Researcher: The target is a colicin D immunity protein domain-containing protein from Enterocloster clostridioformis: MENQVLQQIADYLNGKITKEEYSIIVQEYMTLCGDDLIKRNISFYQKFMESVPDICLYYVDEPDDSDYKEREFRKNIQLIYRELMNLT

The starting design is an 89-residue minibinder: MSIEERIEILEKYVEEGFDEQIEALREVAREKGLSEEEIEVYVLGKLYQLEYLKIFLAFAKKPGSSLEEKKEAIKKAKELVEKKFKELQ

Computed backbone of the complex, before any changes:
């Protein structure tokens, strides 16, 4: 479960998916998977929920292709990725 | 599945009355073996999920909104979730 969340972030950071695709994955994940993650690692779940949905809402909207939004999204996602890795 | 089709599925989830599902969430979490602390985290997370999904869908229909508009919408959603969470206690 934690590895799936980290892999989805890594897929964005490695250019395999766009920030728009990742933001949809976040919404789908929040809908489908929270109970199993809470049981396995409540601190990981709480850290994820604390910031990742906000980052997606701040910097992802259509049709804006702003370089600023991409840089800020990437910067914030890299920080949370590091924090989440420390909680596994 | 296309991004548009995935968005349509999420829209239907919102339209089907998530509030009734939230009231049942405590019972579902107990059936899954969550502790009382874990149940509270689960319920709060589902309340946020609903409000964030509504904001996501609203801004998908209104592109080019300013960061200030988005921050205000998120602030209001967090206030609403806190209110709903107290009502479910």

Where does it sit?

Modeller: Its three helices cover a mostly helical target surface, where hydrophobic Ile24, Met30, Ile38, Leu57 and Tyr58 lie among acidic Glu28, Asp35, Asp54 and Asp61. All structures and outcomes here are computed predictions, unverified by measurement.

Researcher: Binder Gly45 grazes target Tyr45 and Met49, while Gln49 touches target Met30 and hydrogen-bonds to Thr31. Is predicted binding increased, decreased or unchanged by Gly45Ser with Gln49Leu?

Modeller: Increased, so both carry forward. Ser45 hydrogen-bonds to target Tyr45, and Leu49 keeps only the Met30 contact. The added hydroxyl may anchor the second helix, though neither mutation is isolated.

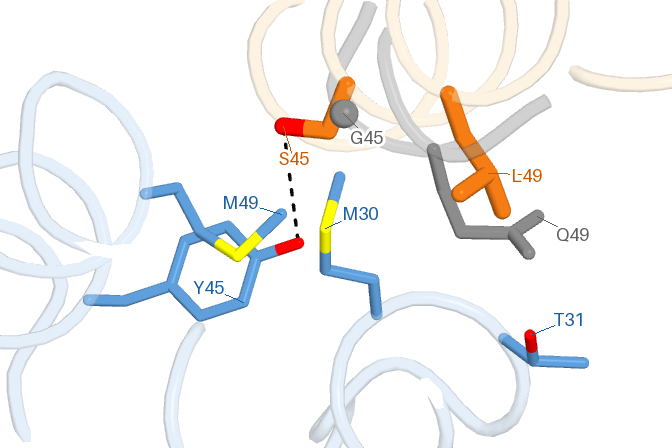
Gly45Ser and Gln49Leu by target Met30, Thr31 and Tyr45, with old side chains gray, new ones orange and target residues blue. Only one of the repeated predictions is pictured each time, with dashes for its possible hydrogen bonds; the text goes by what most predictions agree on, which may be fewer bonds.

Researcher: Tyr52 rests on target Met30, Pro53 and Leu57, and Ile74 on target Asp54, Leu57 and Tyr58. True or false: against the best design so far, Tyr52Lys with Ile74Asn would favor modelled binding.

Modeller: False; it is predicted to disfavor binding. Lys52 forms a salt bridge with target Asp54, and Asn74 hydrogen-bonds to Asp54 and Tyr58. These polar links probably cannot replace the lost hydrophobic packing.

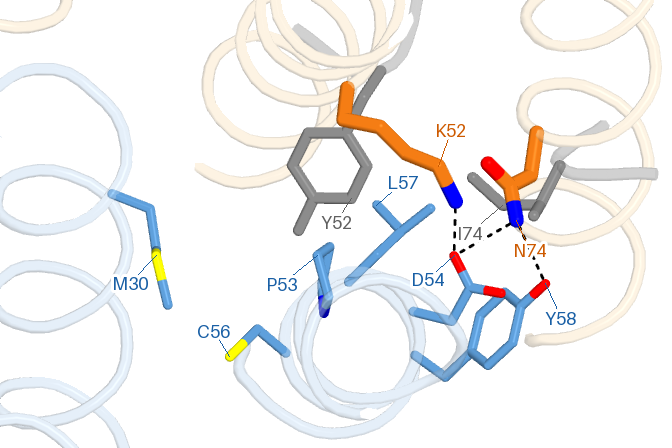
Tyr52Lys and Ile74Asn by target Asp54, Leu57 and Tyr58.

Researcher: Glu38 lies against target Ile38 and Lys39. Could Glu38Thr boost predicted binding, together with Ile74Phe beside target Leu57 and Tyr58?

Modeller: No, it likely reduces binding greatly. The mutant has no reliable placement, so contacts cannot explain why.

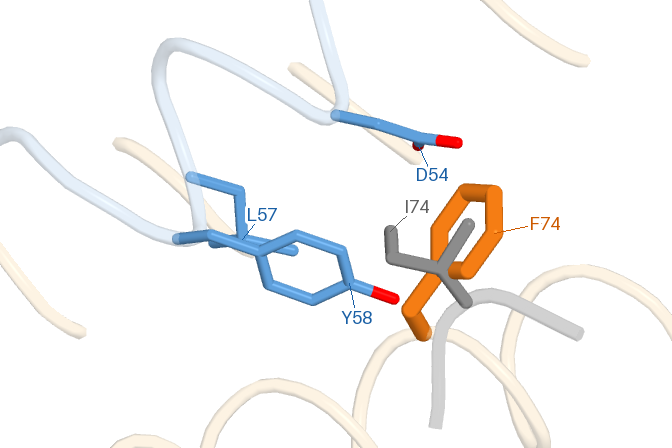
Ile74Phe by target Asp54, Leu57 and Tyr58.

Researcher: Leu67 touches target Tyr58 and Tyr59. Is Leu67Phe, with Glu38Pro beside target Ile38, expected to enhance or reduce affinity?

Modeller: Expected to reduce it sharply. The pose is uncertain, though proline may disturb the second helix.

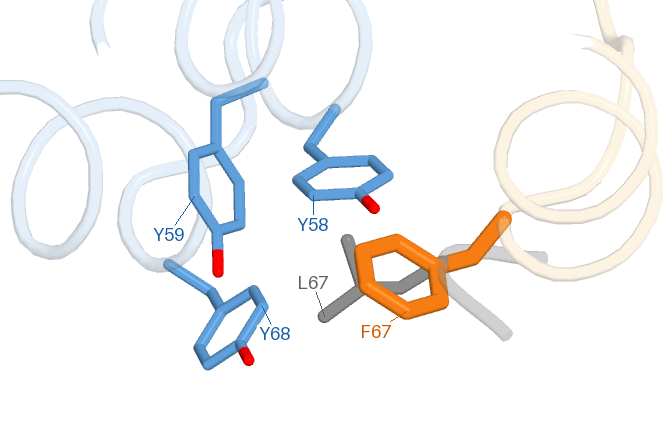
Leu67Phe by target Tyr58, Tyr59 and Tyr68.

Researcher: Arg6 grazes target Gln27 and Glu28, Lys32 pairs with target Asp35, and Ser65 brushes target Asp61. Should Arg6Lys, Lys32Asp and Ser65Asp, plus Glu38Leu, count as a predicted gain of binding?

Modeller: No, a large predicted loss, with no dependable pose. New carboxylates near target aspartates could be repelled.

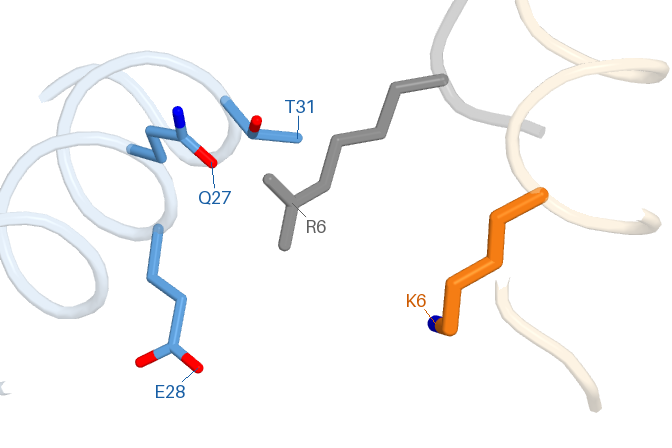
Arg6Lys, overlaid on the earlier pose, by target Gln27 and Glu28.

Researcher: Gly64 skims target Glu62 and Pro63, and Lys78 pairs with target Asp54. Does Gly64Arg with Lys78Thr reduce computed affinity?

Modeller: Yes, it seems to fall steeply. Arg64 pairs with target Asp65 but approaches positive Lys69. Losing both the Asp54 salt bridge and binder Ser45's hydrogen bond probably outweighs the new pairing.

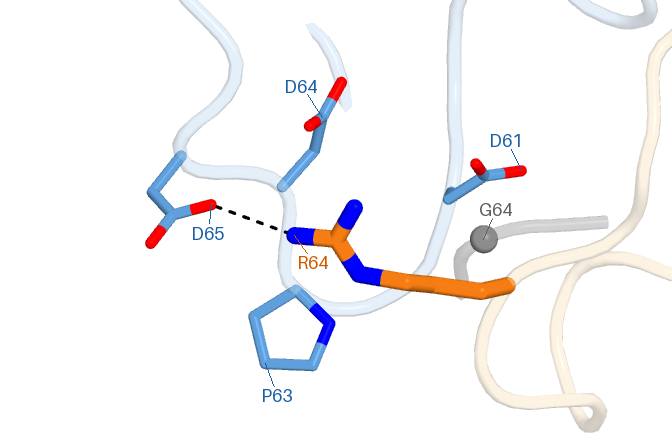
Gly64Arg by target Asp61 and Asp65, with the old binder overlaid on the new pose.

Researcher: Leu49, Ile55 and Lys71 touch target Met30, Leu57 and Tyr58 respectively, while Ala60 has no steady partner. How would you classify predicted binding with Leu49Ala, Ile55Leu, Ala60Ile and Lys71Glu?

Modeller: Greatly increased, and all four carry forward. Their partners stay the same, so local contacts do not explain it. Elsewhere, binder Ile3 and Ile7 settle onto target Ile24, and Arg6 pairs with target Glu21, suggesting a better-seated first helix.

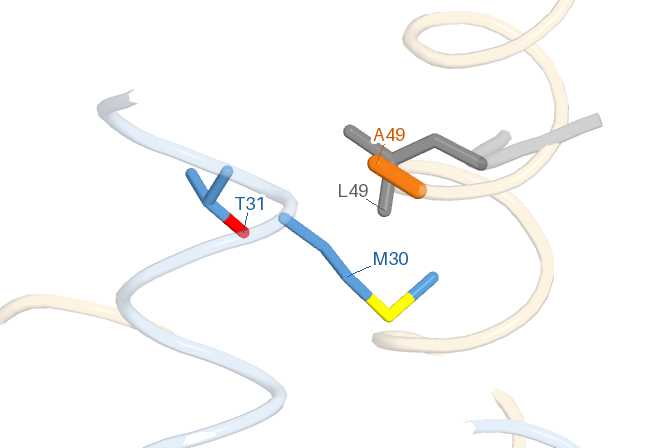
Leu49Ala by target Met30 and Thr31.

Researcher: Phe56 covers target Ser23, Ile24, Gln27 and Val60. Lys32 pairs with target Asp35, and Leu67 and Ile74 meet target Tyr58. True or false: Lys32Val, Phe56Thr, Leu67Asn and Ile74Val would favor modelled binding.

Modeller: False; they are predicted to disfavor it strongly. Val32 loses the salt bridge, Thr56 touches only target Cys56, Asn67 disengages, and Val74 loses target Leu57. The smaller or more polar side chains probably cover too little.

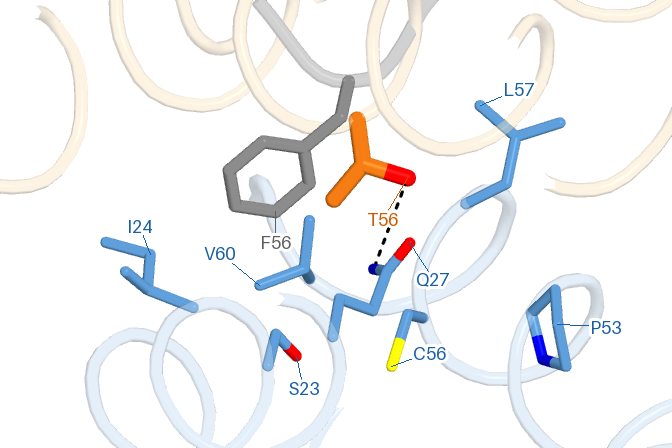
Phe56Thr by target Ile24, Gln27 and Cys56.

Researcher: Ala49 touches target Met30, and Leu53 grazes target Gln27 and Thr31. Could Ala49Gly and Leu53Phe boost predicted binding, with Glu38Tyr by target Lys39 and Lys78Glu by target Asp54?

Modeller: No, they likely reduce it greatly. No trustworthy pose emerges, but Glu78 might repel target Asp54, and glycine might loosen the helix.

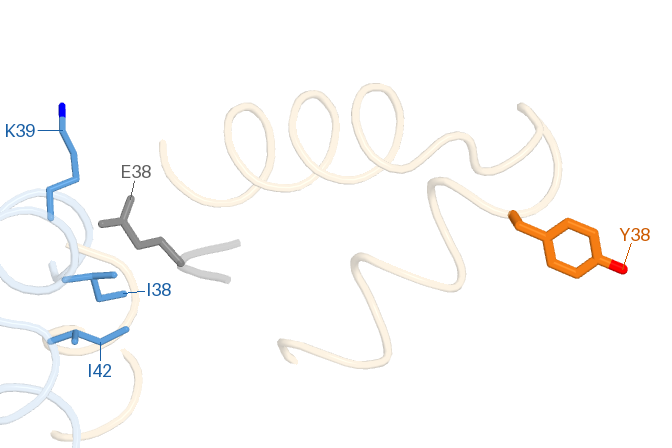
Glu38Tyr, overlaid on the earlier pose, by target Ile38 and Lys39.

Researcher: Arg6 bridges target Glu21 and Glu28, and Phe56 reaches from target Ile24 to Val60. Is Arg6Lys with Phe56Trp expected to enhance or reduce affinity?

Modeller: Expected to reduce it greatly. Lys6 keeps the Glu28 bridge but loses Glu21, and Trp56 trades target Val60 for Leu57. Arginine's broad charged group may span the acids better, though tryptophan could share the blame.

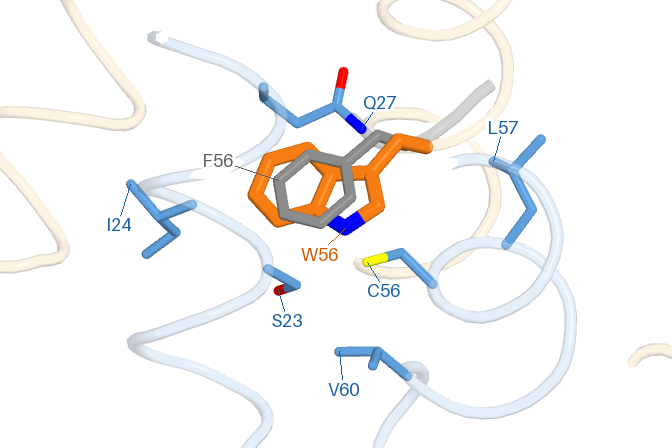
Phe56Trp by target Ile24, Gln27, Leu57 and Val60.

Researcher: Tyr52 hydrogen-bonds to target Asp54, binder Pro63 lies along target Asp61 to Pro63, and Leu67 meets target Tyr58. Should Tyr52Phe, Pro63Ala and Leu67Met, plus Phe56Leu, count as a predicted gain?

Modeller: No, modelled binding drops sharply. Phe52 keeps most packing but lacks the hydrogen bond, Leu56 reaches only target Leu57, and Ala63 only target Glu62. Met67 adds target Tyr59, apparently too little compensation.

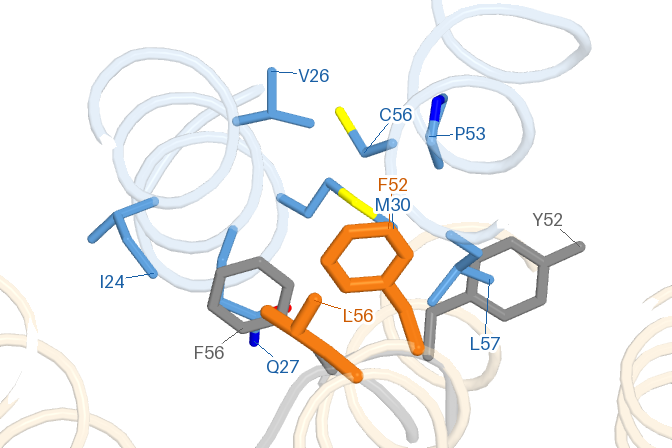
Tyr52Phe and Phe56Leu by target Gln27, Met30, Pro53 and Leu57.

Researcher: Lys46 hydrogen-bonds to the target backbone at Met30, Thr31 and Cys33. Does Lys46Tyr reduce computed affinity when joined by Glu38Met, Ala49Phe and Lys78Phe, facing target Lys39, Met30 and Asp54?

Modeller: Yes, it seems to fall greatly. The pose changes, and Tyr46 and Phe78 find no steady partners. Lost lysine anchors and added bulk against target Met30 may displace the binder.

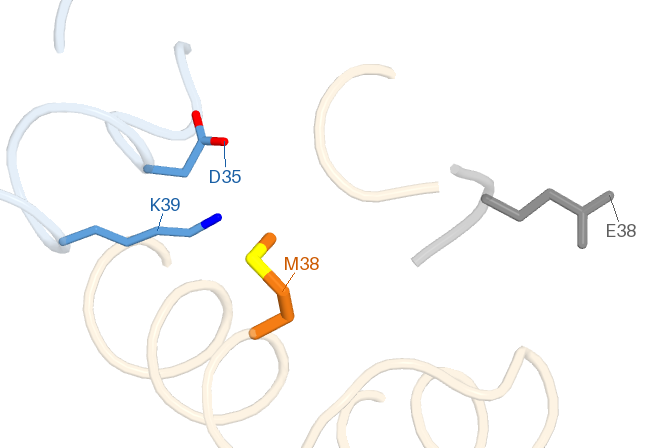
Glu38Met by target Asp35 and Lys39, with the old binder overlaid on the new pose.

Researcher: Ile3 touches target Ile24, and Tyr13 covers target Thr31 and Leu32. Is predicted binding increased, decreased or unchanged by Ile3Val with Tyr13Asn?

Modeller: Decreased. Val3 keeps its partner, but Asn13 only brushes target Thr31, and binder Arg6 loses target Glu21. The first helix probably sits less snugly.

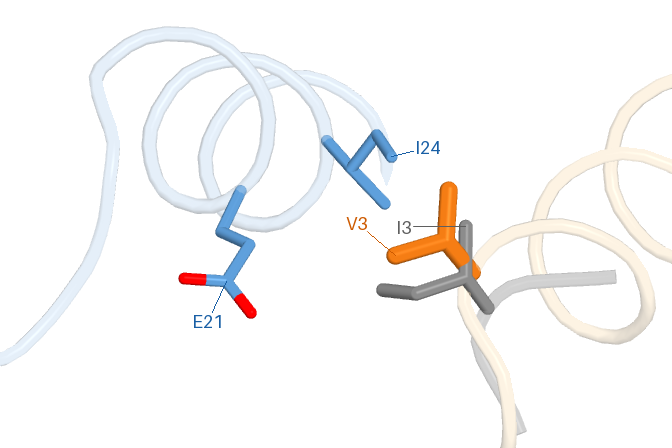
Ile3Val by target Glu21 and Ile24.

Researcher: Lys46 holds the target backbone, and Glu71 touches target Tyr58. Could Lys46Val with Glu71Tyr boost predicted binding?

Modeller: No, it likely reduces binding severely. The placement is unreliable, but valine's side chain cannot make lysine's hydrogen bonds, a plausible cause.

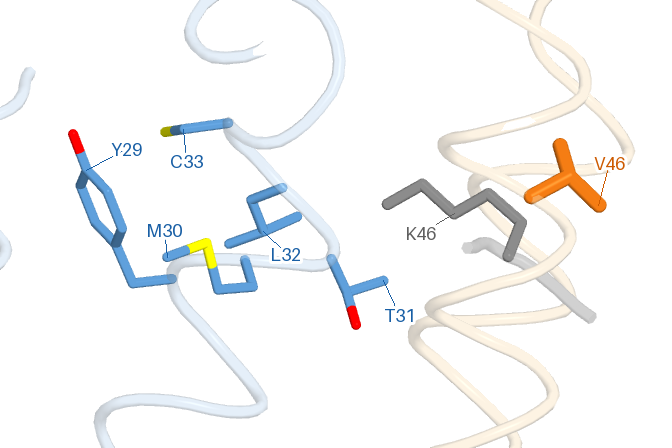
Lys46Val by target Met30, Thr31 and Cys33.

Researcher: Leu55 touches target Leu57, and Gly64's backbone hydrogen-bonds to target Asp61. Are Leu55Phe and Gly64Ser, with Glu38Tyr by target Lys39 and Leu53Ile near target Gln27, expected to enhance or reduce affinity?

Modeller: Expected to reduce it greatly. Without a credible pose, the cause remains open.

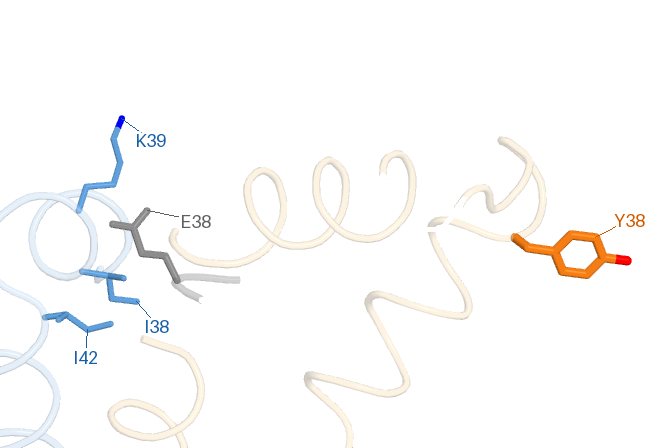
Glu38Tyr, overlaid on the earlier pose, by target Ile38, Lys39 and Ile42.

Researcher: Ser45 hydrogen-bonds to target Tyr45, and Ala49 meets target Met30. Should Ser45Gly with Ala49Gln, restoring the starting residues, count as a predicted gain?

Modeller: No, it is a large predicted loss. Gln49 regains its hydrogen bond to target Thr31, but Gly45 loses the one to target Tyr45, and several first-helix contacts slip. Together, these positions seem to influence how the binder sits.

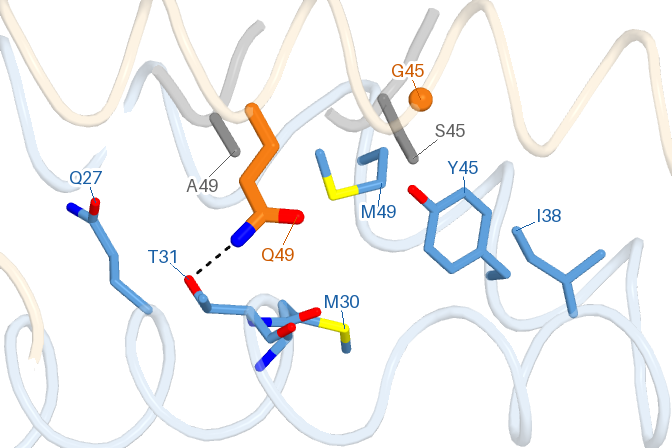
Ser45Gly and Ala49Gln by target Met30, Thr31 and Tyr45.

Researcher: Which design is best overall?

Modeller: The one carrying Gly45Ser, Gln49Ala, Ile55Leu, Ala60Ile and Lys71Glu. It has a confidently modelled interface and is predicted to bind far better than the start: MSIEERIEILEKYVEEGFDEQIEALREVAREKGLSEEEIEVYVLSKLYALEYLKLFLAFIKKPGSSLEEKEEAIKKAKELVEKKFKELQ

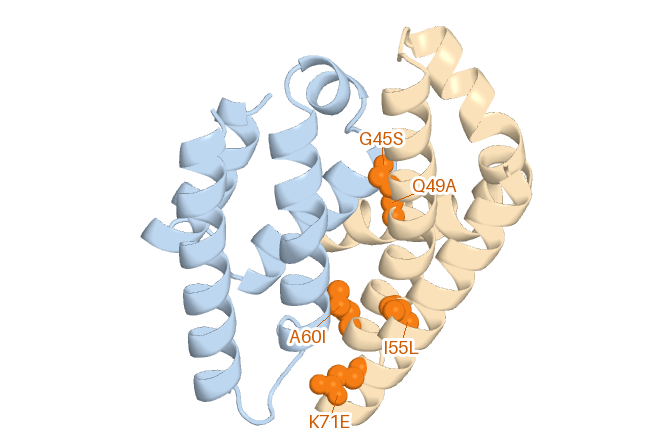
The final complex, with target pale blue, binder pale orange and changed side chains as orange spheres.

Researcher: What does this target want from a binder?

Modeller: The predictions favor hydrophobic coverage: aromatic Tyr52 over target Met30, Pro53 and Leu57, Phe56 over target Ile24 and Val60, and aliphatic residues at binder 55, 67 and 74 around target Leu57 and Tyr58. They also favor a small hydroxyl at binder 45 paired with alanine at 49, and Tyr13 against target Thr31.

Around that core, they favor positive side chains: Arg6 for target Glu21 and Glu28, Lys32 for target Asp35, Lys78 for target Asp54, and Lys46 for the target backbone.

They disfavor removing those charges, making the core polar, or resizing Phe56. Every mutant replacing binder Glu38 also fares far worse. Because all mutations come in groups, each single-position preference remains an inference.